# Fitting a nanobody to an archaeal core-binding domain

A tryptophan sits in a target loop, beside helices lined with acidic, polar and aromatic side chains. This is our site on a core-binding (CB) domain-containing protein from Archaea.

The target: MAEEERKPFVEKCEAILDEFYDYLVDEKSLSERTANSHYQVIHIFNEFLARQTDVGDYSEVTKGIANTYFKQWYRRKVWGGPNIDRISITLKKFFLFLKEKKGIHNKKVLEE

The starting nanobody: EVQLVESGGGLVQAGGSLRLSCVASGITFSSSFRAWYRQPPGNERDWVATIHKSRVHTADSVKGRFTVSRDNAKNTLYLQMNSLEPEDTATYYCWDAGDLIWGQGTLVTVSS

This is the structural model for those sequences.
Amino acid sequence: MAEEERKPFVEKCEAILDEFYDYLVDEKSLSERTANSHYQVIHIFNEFLARQTDVGDYSEVTKGIANTYFKQWYRRKVWGGPNIDRISITLKKFFLFLKEKKGIHNKKVLEE
Amino acid sequence: EVQLVESGGGLVQAGGSLRLSCVASGITFSSSFRAWYRQPPGNERDWVATIHKSRVHTADSVKGRFTVSRDNAKNTLYLQMNSLEPEDTATYYCWDAGDLIWGQGTLVTVSS
């Protein structure tokens, strides 16, 4: 894997993740515990995107990547992490945040 | 291979202090997402605190009493525990989200 080619994407994702945490606590009034659970899931999602996909922006994430491949990878690789139901909730919250606060649109991931 | 080794656990009286260490061997990525969890006897693992880069998030139940810090030169994560109570009795685990691994844990017993 070309780790150096992915650095700009990873750094952007980390900055957005910090904004997402603040949004959850400050604007959505979630507890630190709940916000940390979402934060942890999105961090793991970002690692997955960086290492297992060619995605270079969140607008490129397909429903297959977010709902099928990520959950399959998560089940294999993440021991002791959040359950699958929480993952779906977190991804929905995150992509809504991206739309509302960052102007990053991905209707495909938000559609059920 | 990457391993996490927790140390510093032991028996301490209520009101006392203890400092836990988590030394990582091997290569970890700069994203350095690490967390402390604890598992009280007969209960599930419970989130204590997270550090990602310079951001620290701490569970409400220990906020103000527990402090997380990191020494990147020694690849070591610390948990300073003050004003300990019997309810803090647990096995404390270090988690690294970069390599998706747990340590084996260190037992903390707080007597009344």

Numbering is sequential along each chain, not by an antibody scheme, and all mutations are in the binder. Every structure and binding outcome here is a computed prediction, with nothing measured in an assay.

## 1. p.His57Tyr

The binder's His57, in CDR2, hydrogen-bonds to target Tyr21 and rests against both it and Tyr39. Does p.His57Tyr make the binder less sticky?

Yes, less sticky in the prediction, and no reliable pose emerges. Tyrosine may be too long for this space.

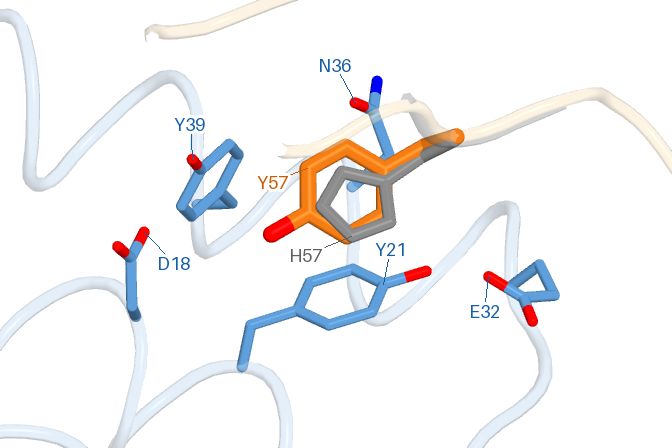
p.His57Tyr overlaid on the earlier pose, with the old side chain gray, the new orange, and target residues, including Tyr21 and Tyr39, blue. Dashes in these pictures mark polar contacts in a single prediction; the text goes by what most predictions agree on, which may be fewer bonds.

## 2. p.Ser31Asp

In CDR1, Ser31 only grazes target Glu14, His43 and Glu47. Is binding weaker or stronger with p.Ser31Asp?

It is predicted to be weaker, with the binder's placement uncertain. The nearby glutamates probably repel the added negative charge.

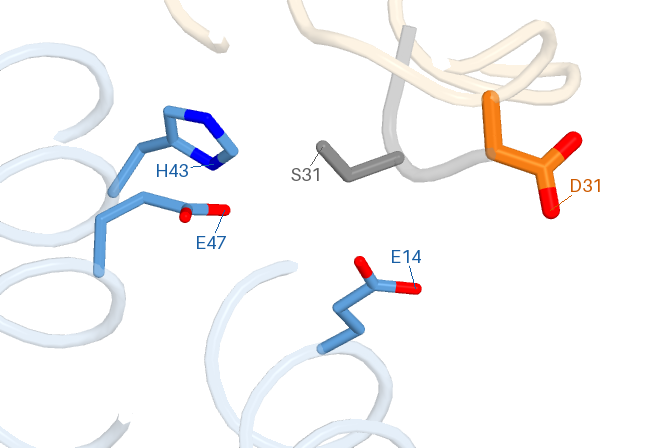
p.Ser31Asp overlaid on the earlier pose, with target Glu14, His43 and Glu47.

## 3. p.Trp95Ile

Trp95, in CDR3, brushes target Gln40, Val78 and Trp79. After p.Trp95Ile, how well does the nanobody bind?

Less well, the prediction suggests, and without a dependable pose. The large ring may fill space that isoleucine cannot.

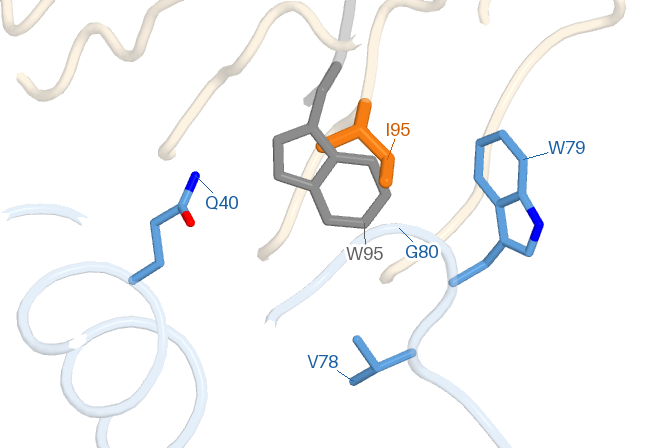
p.Trp95Ile with target Gln40, Val78 and Trp79.

## 4. p.Asp99Asn

Asp99, in CDR3, makes no lasting contact with the target. Does p.Asp99Asn cost any stickiness?

No, the binder is predicted to be stickier, and this becomes the working design. Asn99 has no stable partner either, but binder Trp95 gains a hydrogen bond to target Gln40, while binder Trp102 loses its packing against target Trp79. Removing a negative charge may suit this acid-rich site, though the contacts give no direct explanation.

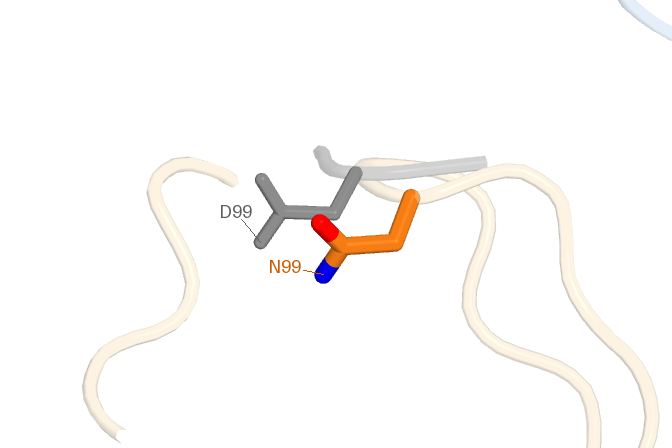
p.Asp99Asn, with no target residue close enough to draw.

## 5. p.Arg55Pro

Arg55, in CDR2, lies against target Asp18 and forms salt bridges with it and Asp22. Weaker or stronger with p.Arg55Pro?

Far weaker, as modelled, with no trustworthy pose. Proline cannot pair with those acids and may also distort the loop.

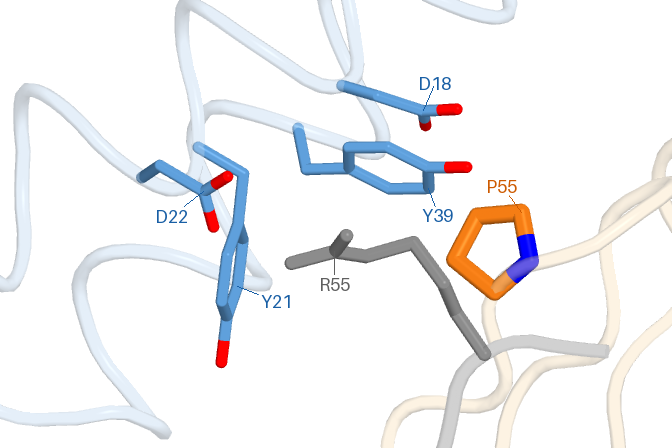
p.Arg55Pro with target Asp18, Tyr21 and Asp22.

## 6. p.His57Tyr

Binder His57 still hydrogen-bonds to target Tyr21 and touches Tyr39. With Asn99 now in the nanobody, how well does it bind after p.His57Tyr?

Predicted binding falls far below the working design's, again without a settled pose. A change in CDR3 presumably makes no extra room here.

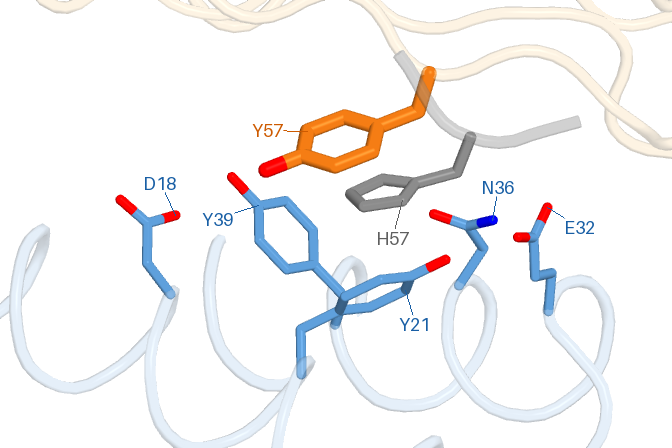
p.His57Tyr with target Tyr21, Asn36 and Tyr39.

## 7. p.His57Asp

Now p.His57Asp replaces that same ring, beside target Tyr21 and Tyr39, with a short acid. Does the binder become less sticky?

Yes, far less by prediction, and it cannot be placed reliably. Considering tyrosine too, we can infer that this spot suits histidine's particular size and hydrogen bonding.

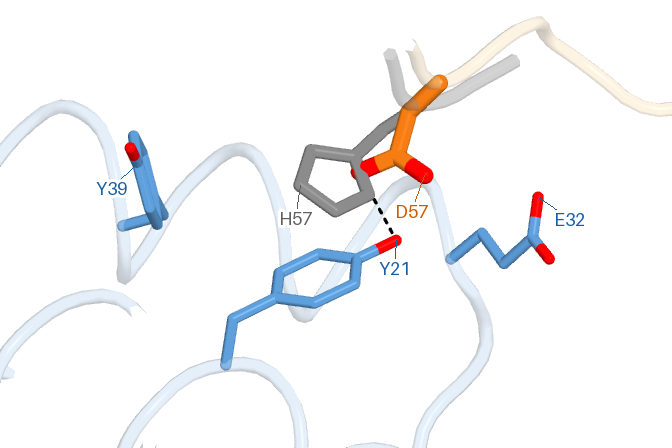
p.His57Asp with target Tyr21, Glu32 and Tyr39.

## 8. p.Gly98Thr

In the working design, CDR3's Gly98 has no persistent target contact. Is the binding weaker or stronger with p.Gly98Thr?

Far stronger, as computed, and the mutation is carried forward. Thr98 hydrogen-bonds to target His43 and leans on Glu47, although binder Lys53 loses its salt bridge to target Glu14. Threonine's hydroxyl and methyl probably engage surface that glycine leaves unused.

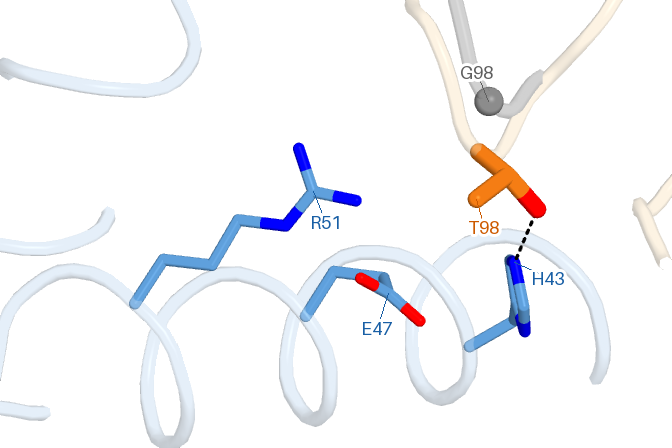
p.Gly98Thr with target His43, Glu47 and Arg51.

## 9. p.Trp95Glu

Binder Trp95 now hydrogen-bonds to target Gln40 and presses against it and Val78. How well does the nanobody bind after p.Trp95Glu?

It is expected to bind far less well. Glu95 hydrogen-bonds to the backbone of target Gly80, but the ring's contacts vanish, and binder Ala97 leaves target Ile44. A polar bond seems poor compensation for broad packing.

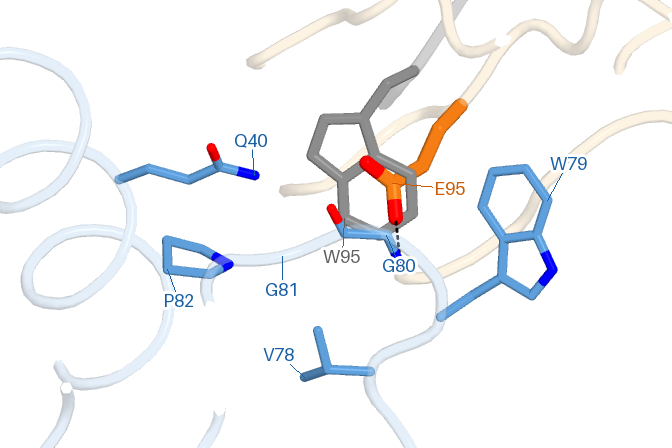
p.Trp95Glu with target Gln40, Val78 and Gly80.

## 10. p.Trp95Ser

Suppose the ring against target Gln40 and Val78 gives way to something small and uncharged. Is the binder less sticky with p.Trp95Ser?

Yes, far less in the prediction. Ser95 keeps no regular contact with the target. Since hydrophobic, acidic and small replacements all fall short, the indole ring itself probably matters.

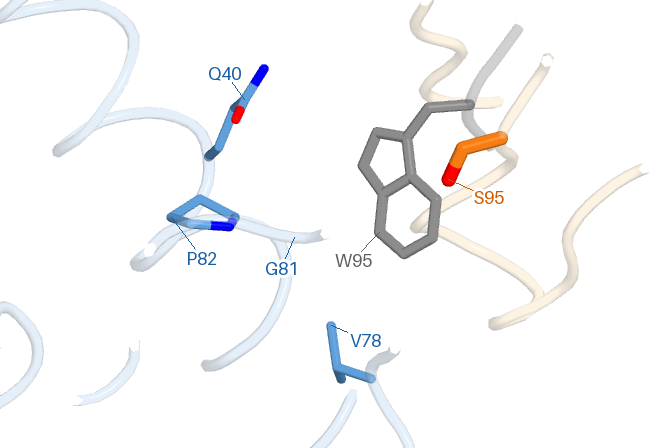
p.Trp95Ser with target Gln40, Val78 and Pro82.

## 11. p.His52Val

His52, in CDR2, hydrogen-bonds to target Glu14 and Tyr39 and sits against Tyr39 and His43. Weaker or stronger with p.His52Val?

Neither: predicted binding is about the same, and the working design keeps histidine. Val52 still touches target Tyr39, and binder Lys53 regains its salt bridge to target Glu14, perhaps offsetting the lost bonds.

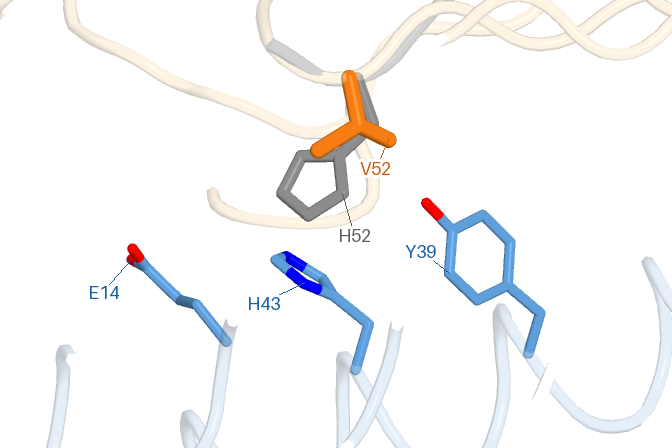
p.His52Val with target Glu14, Tyr39 and His43.

## 12. p.Thr58His

Thr58, in CDR2, only skims target Glu32. After p.Thr58His, how well does the binder hold?

Less well, as modelled. His58 remains just as peripheral. Binder Arg55 gains a hydrogen bond to the backbone of target Asp18, but binder His57 slips off target Tyr39, so the cost may lie in disturbing a neighbor.

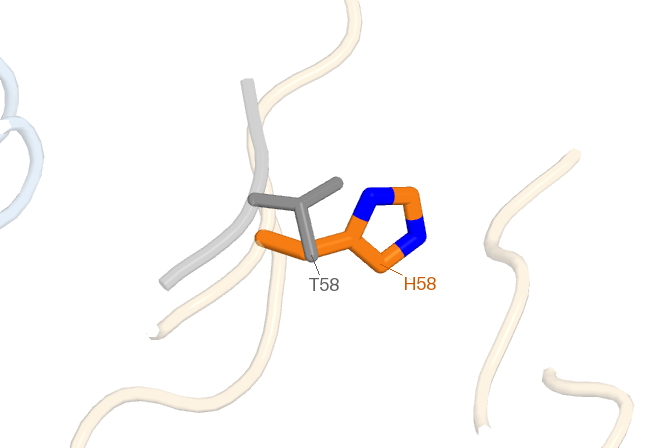
p.Thr58His, with no target residue near enough to show.

## 13. p.Thr50Val

Thr50, in CDR2, hydrogen-bonds to target Asn36. Does p.Thr50Val, swapping hydroxyl for methyl, reduce stickiness?

Yes, the predicted drop is large. Val50 hardly reaches target Asn36 and Gln40. Nearby packing rearranges, with binder His57 trading target Tyr39 for Asn36, and binder Trp95 loses its hydrogen bond to target Gln40. Because the shape changes so little, the hydroxyl is the likely anchor.

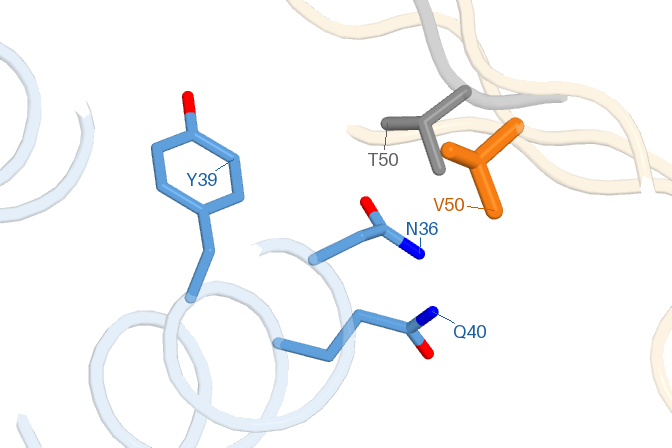
p.Thr50Val with target Asn36, Tyr39 and Gln40.

## 14. p.Ala97Leu

Ala97, in CDR3, nestles against target Gln40 and Ile44. Does p.Ala97Leu make binding weaker or stronger?

Stronger by prediction, so it joins the working design. Leu97 retains only the Gln40 contact. Binder Tyr37 gains packing on target Gln40, while binder Thr50 now hydrogen-bonds to that glutamine and touches target Tyr39. Binder His52 loses its hydrogen bonds and its contact with target His43. The benefit may come from closer seating around the glutamine.

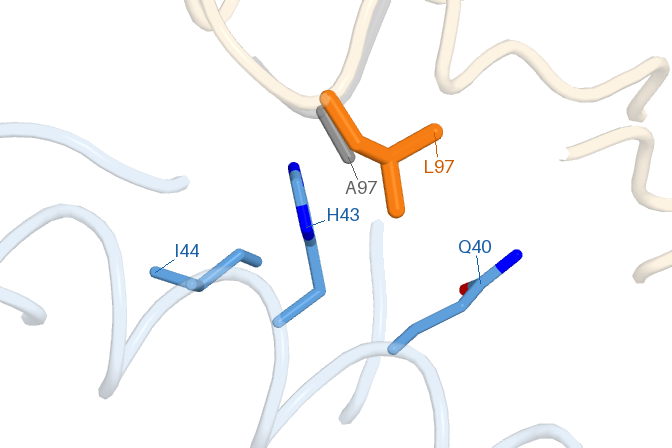
p.Ala97Leu with target Gln40, His43 and Ile44.

## 15. p.Ala35Met

Ala35, at the end of CDR1, scarcely meets target Gln40. How well does the nanobody bind after p.Ala35Met?

Far less well, as computed. Met35 rests on target Gln40, and binder Leu97 reaches target His43 and Ile44. However, binder Thr50 loses its new contacts, and binder Trp95 parts from target Ile44. Methionine probably crowds an already snug center.

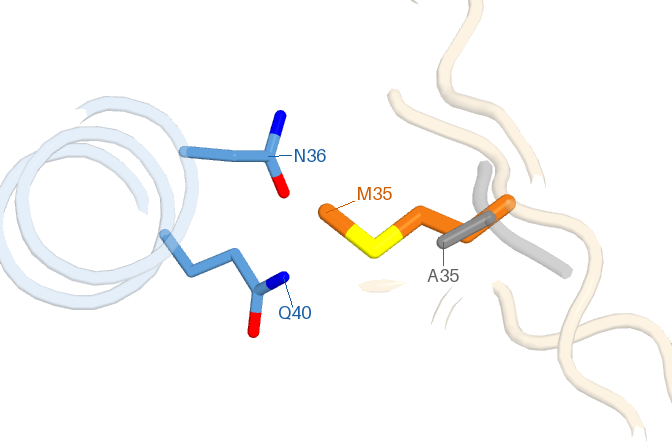
p.Ala35Met with target Asn36 and Gln40.

## 16. p.Leu100Tyr

Leu100, in CDR3, sits among target Ile44, Trp73, Lys77 and Val78. Is the p.Leu100Tyr variant less sticky?

Yes, that is the prediction. Tyr100 keeps the same neighbors, but target His43 now hydrogen-bonds to the binder's Leu97 backbone instead of Thr98, and binder Tyr37 loses its packing against target Gln40. The bigger, more polar ring may fit this oily patch awkwardly and shift the loop.

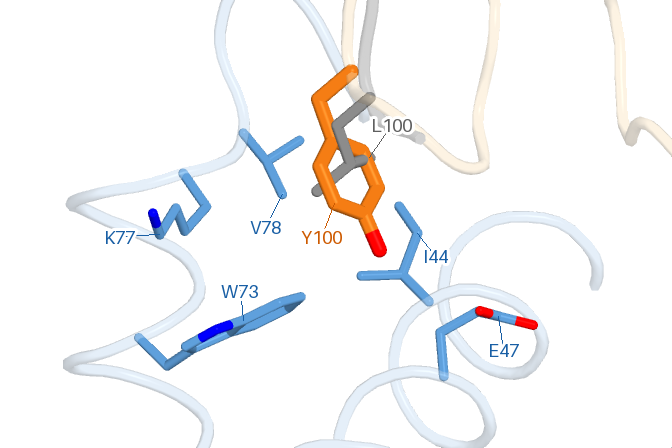
p.Leu100Tyr with target Ile44, Trp73, Lys77 and Val78.

## 17. p.Phe33Lys

Phe33, in CDR1, lies against target Tyr39 and His43. Weaker or stronger with p.Phe33Lys?

Predicted binding is far weaker. Lys33 touches the same residues and adds a salt bridge to target Glu14, while binder His57 gains a hydrogen bond to target Tyr21 but leaves Tyr39. The contacts hardly explain so large a loss; perhaps a flexible, charged chain is costly to bury where a ring fits.

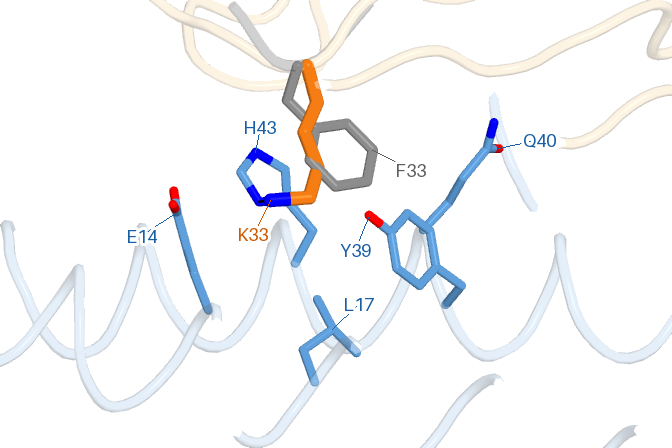
p.Phe33Lys with target Glu14, Tyr39 and His43.

## What does this target want?

The best design carries p.Asp99Asn/p.Gly98Thr/p.Ala97Leu, all in CDR3. It is predicted to bind far better than the starting nanobody, with a confidently modelled interface.

Its sequence: EVQLVESGGGLVQAGGSLRLSCVASGITFSSSFRAWYRQPPGNERDWVATIHKSRVHTADSVKGRFTVSRDNAKNTLYLQMNSLEPEDTATYYCWDLTNLIWGQGTLVTVSS

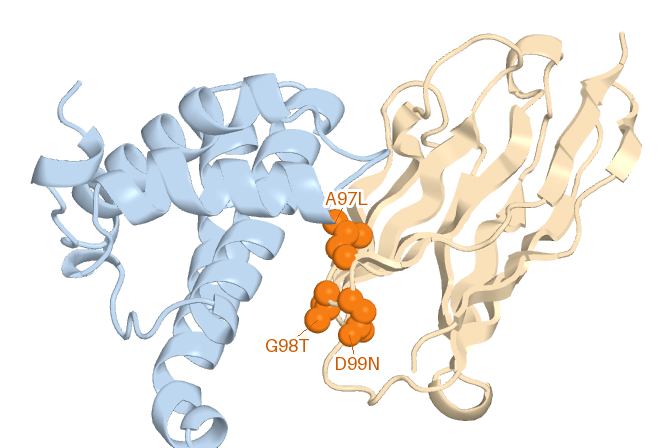
The final complex, with the target pale blue, the binder pale orange and the mutated side chains as orange spheres.

Along the target helix from Asn36 to Glu47, the predictions favor a binder with large aromatic rings at 33 and 95, threonine hydroxyls at 50 and 98, and leucine at 97. They also favor Arg55 facing target Asp18 and Asp22, His57 against target Tyr21 and Tyr39, Leu100 in the hydrophobic patch, and neutral asparagine at 99. Binder position 52 tolerates valine.

The framework adds modelled contacts that no variant tests directly: binder Tyr37, Asp46, Trp47, Lys63 and Trp102 meet target Gln40, Arg33, Asn36, Glu32 and Trp79, respectively.

In the binder, the predictions argue against acids at 31, 57 and 95, proline at 55, and extra bulk at 35, 57, 58 and 100. They favor keeping well-fitted rings and hydroxyls, even where a replacement offers a new bond.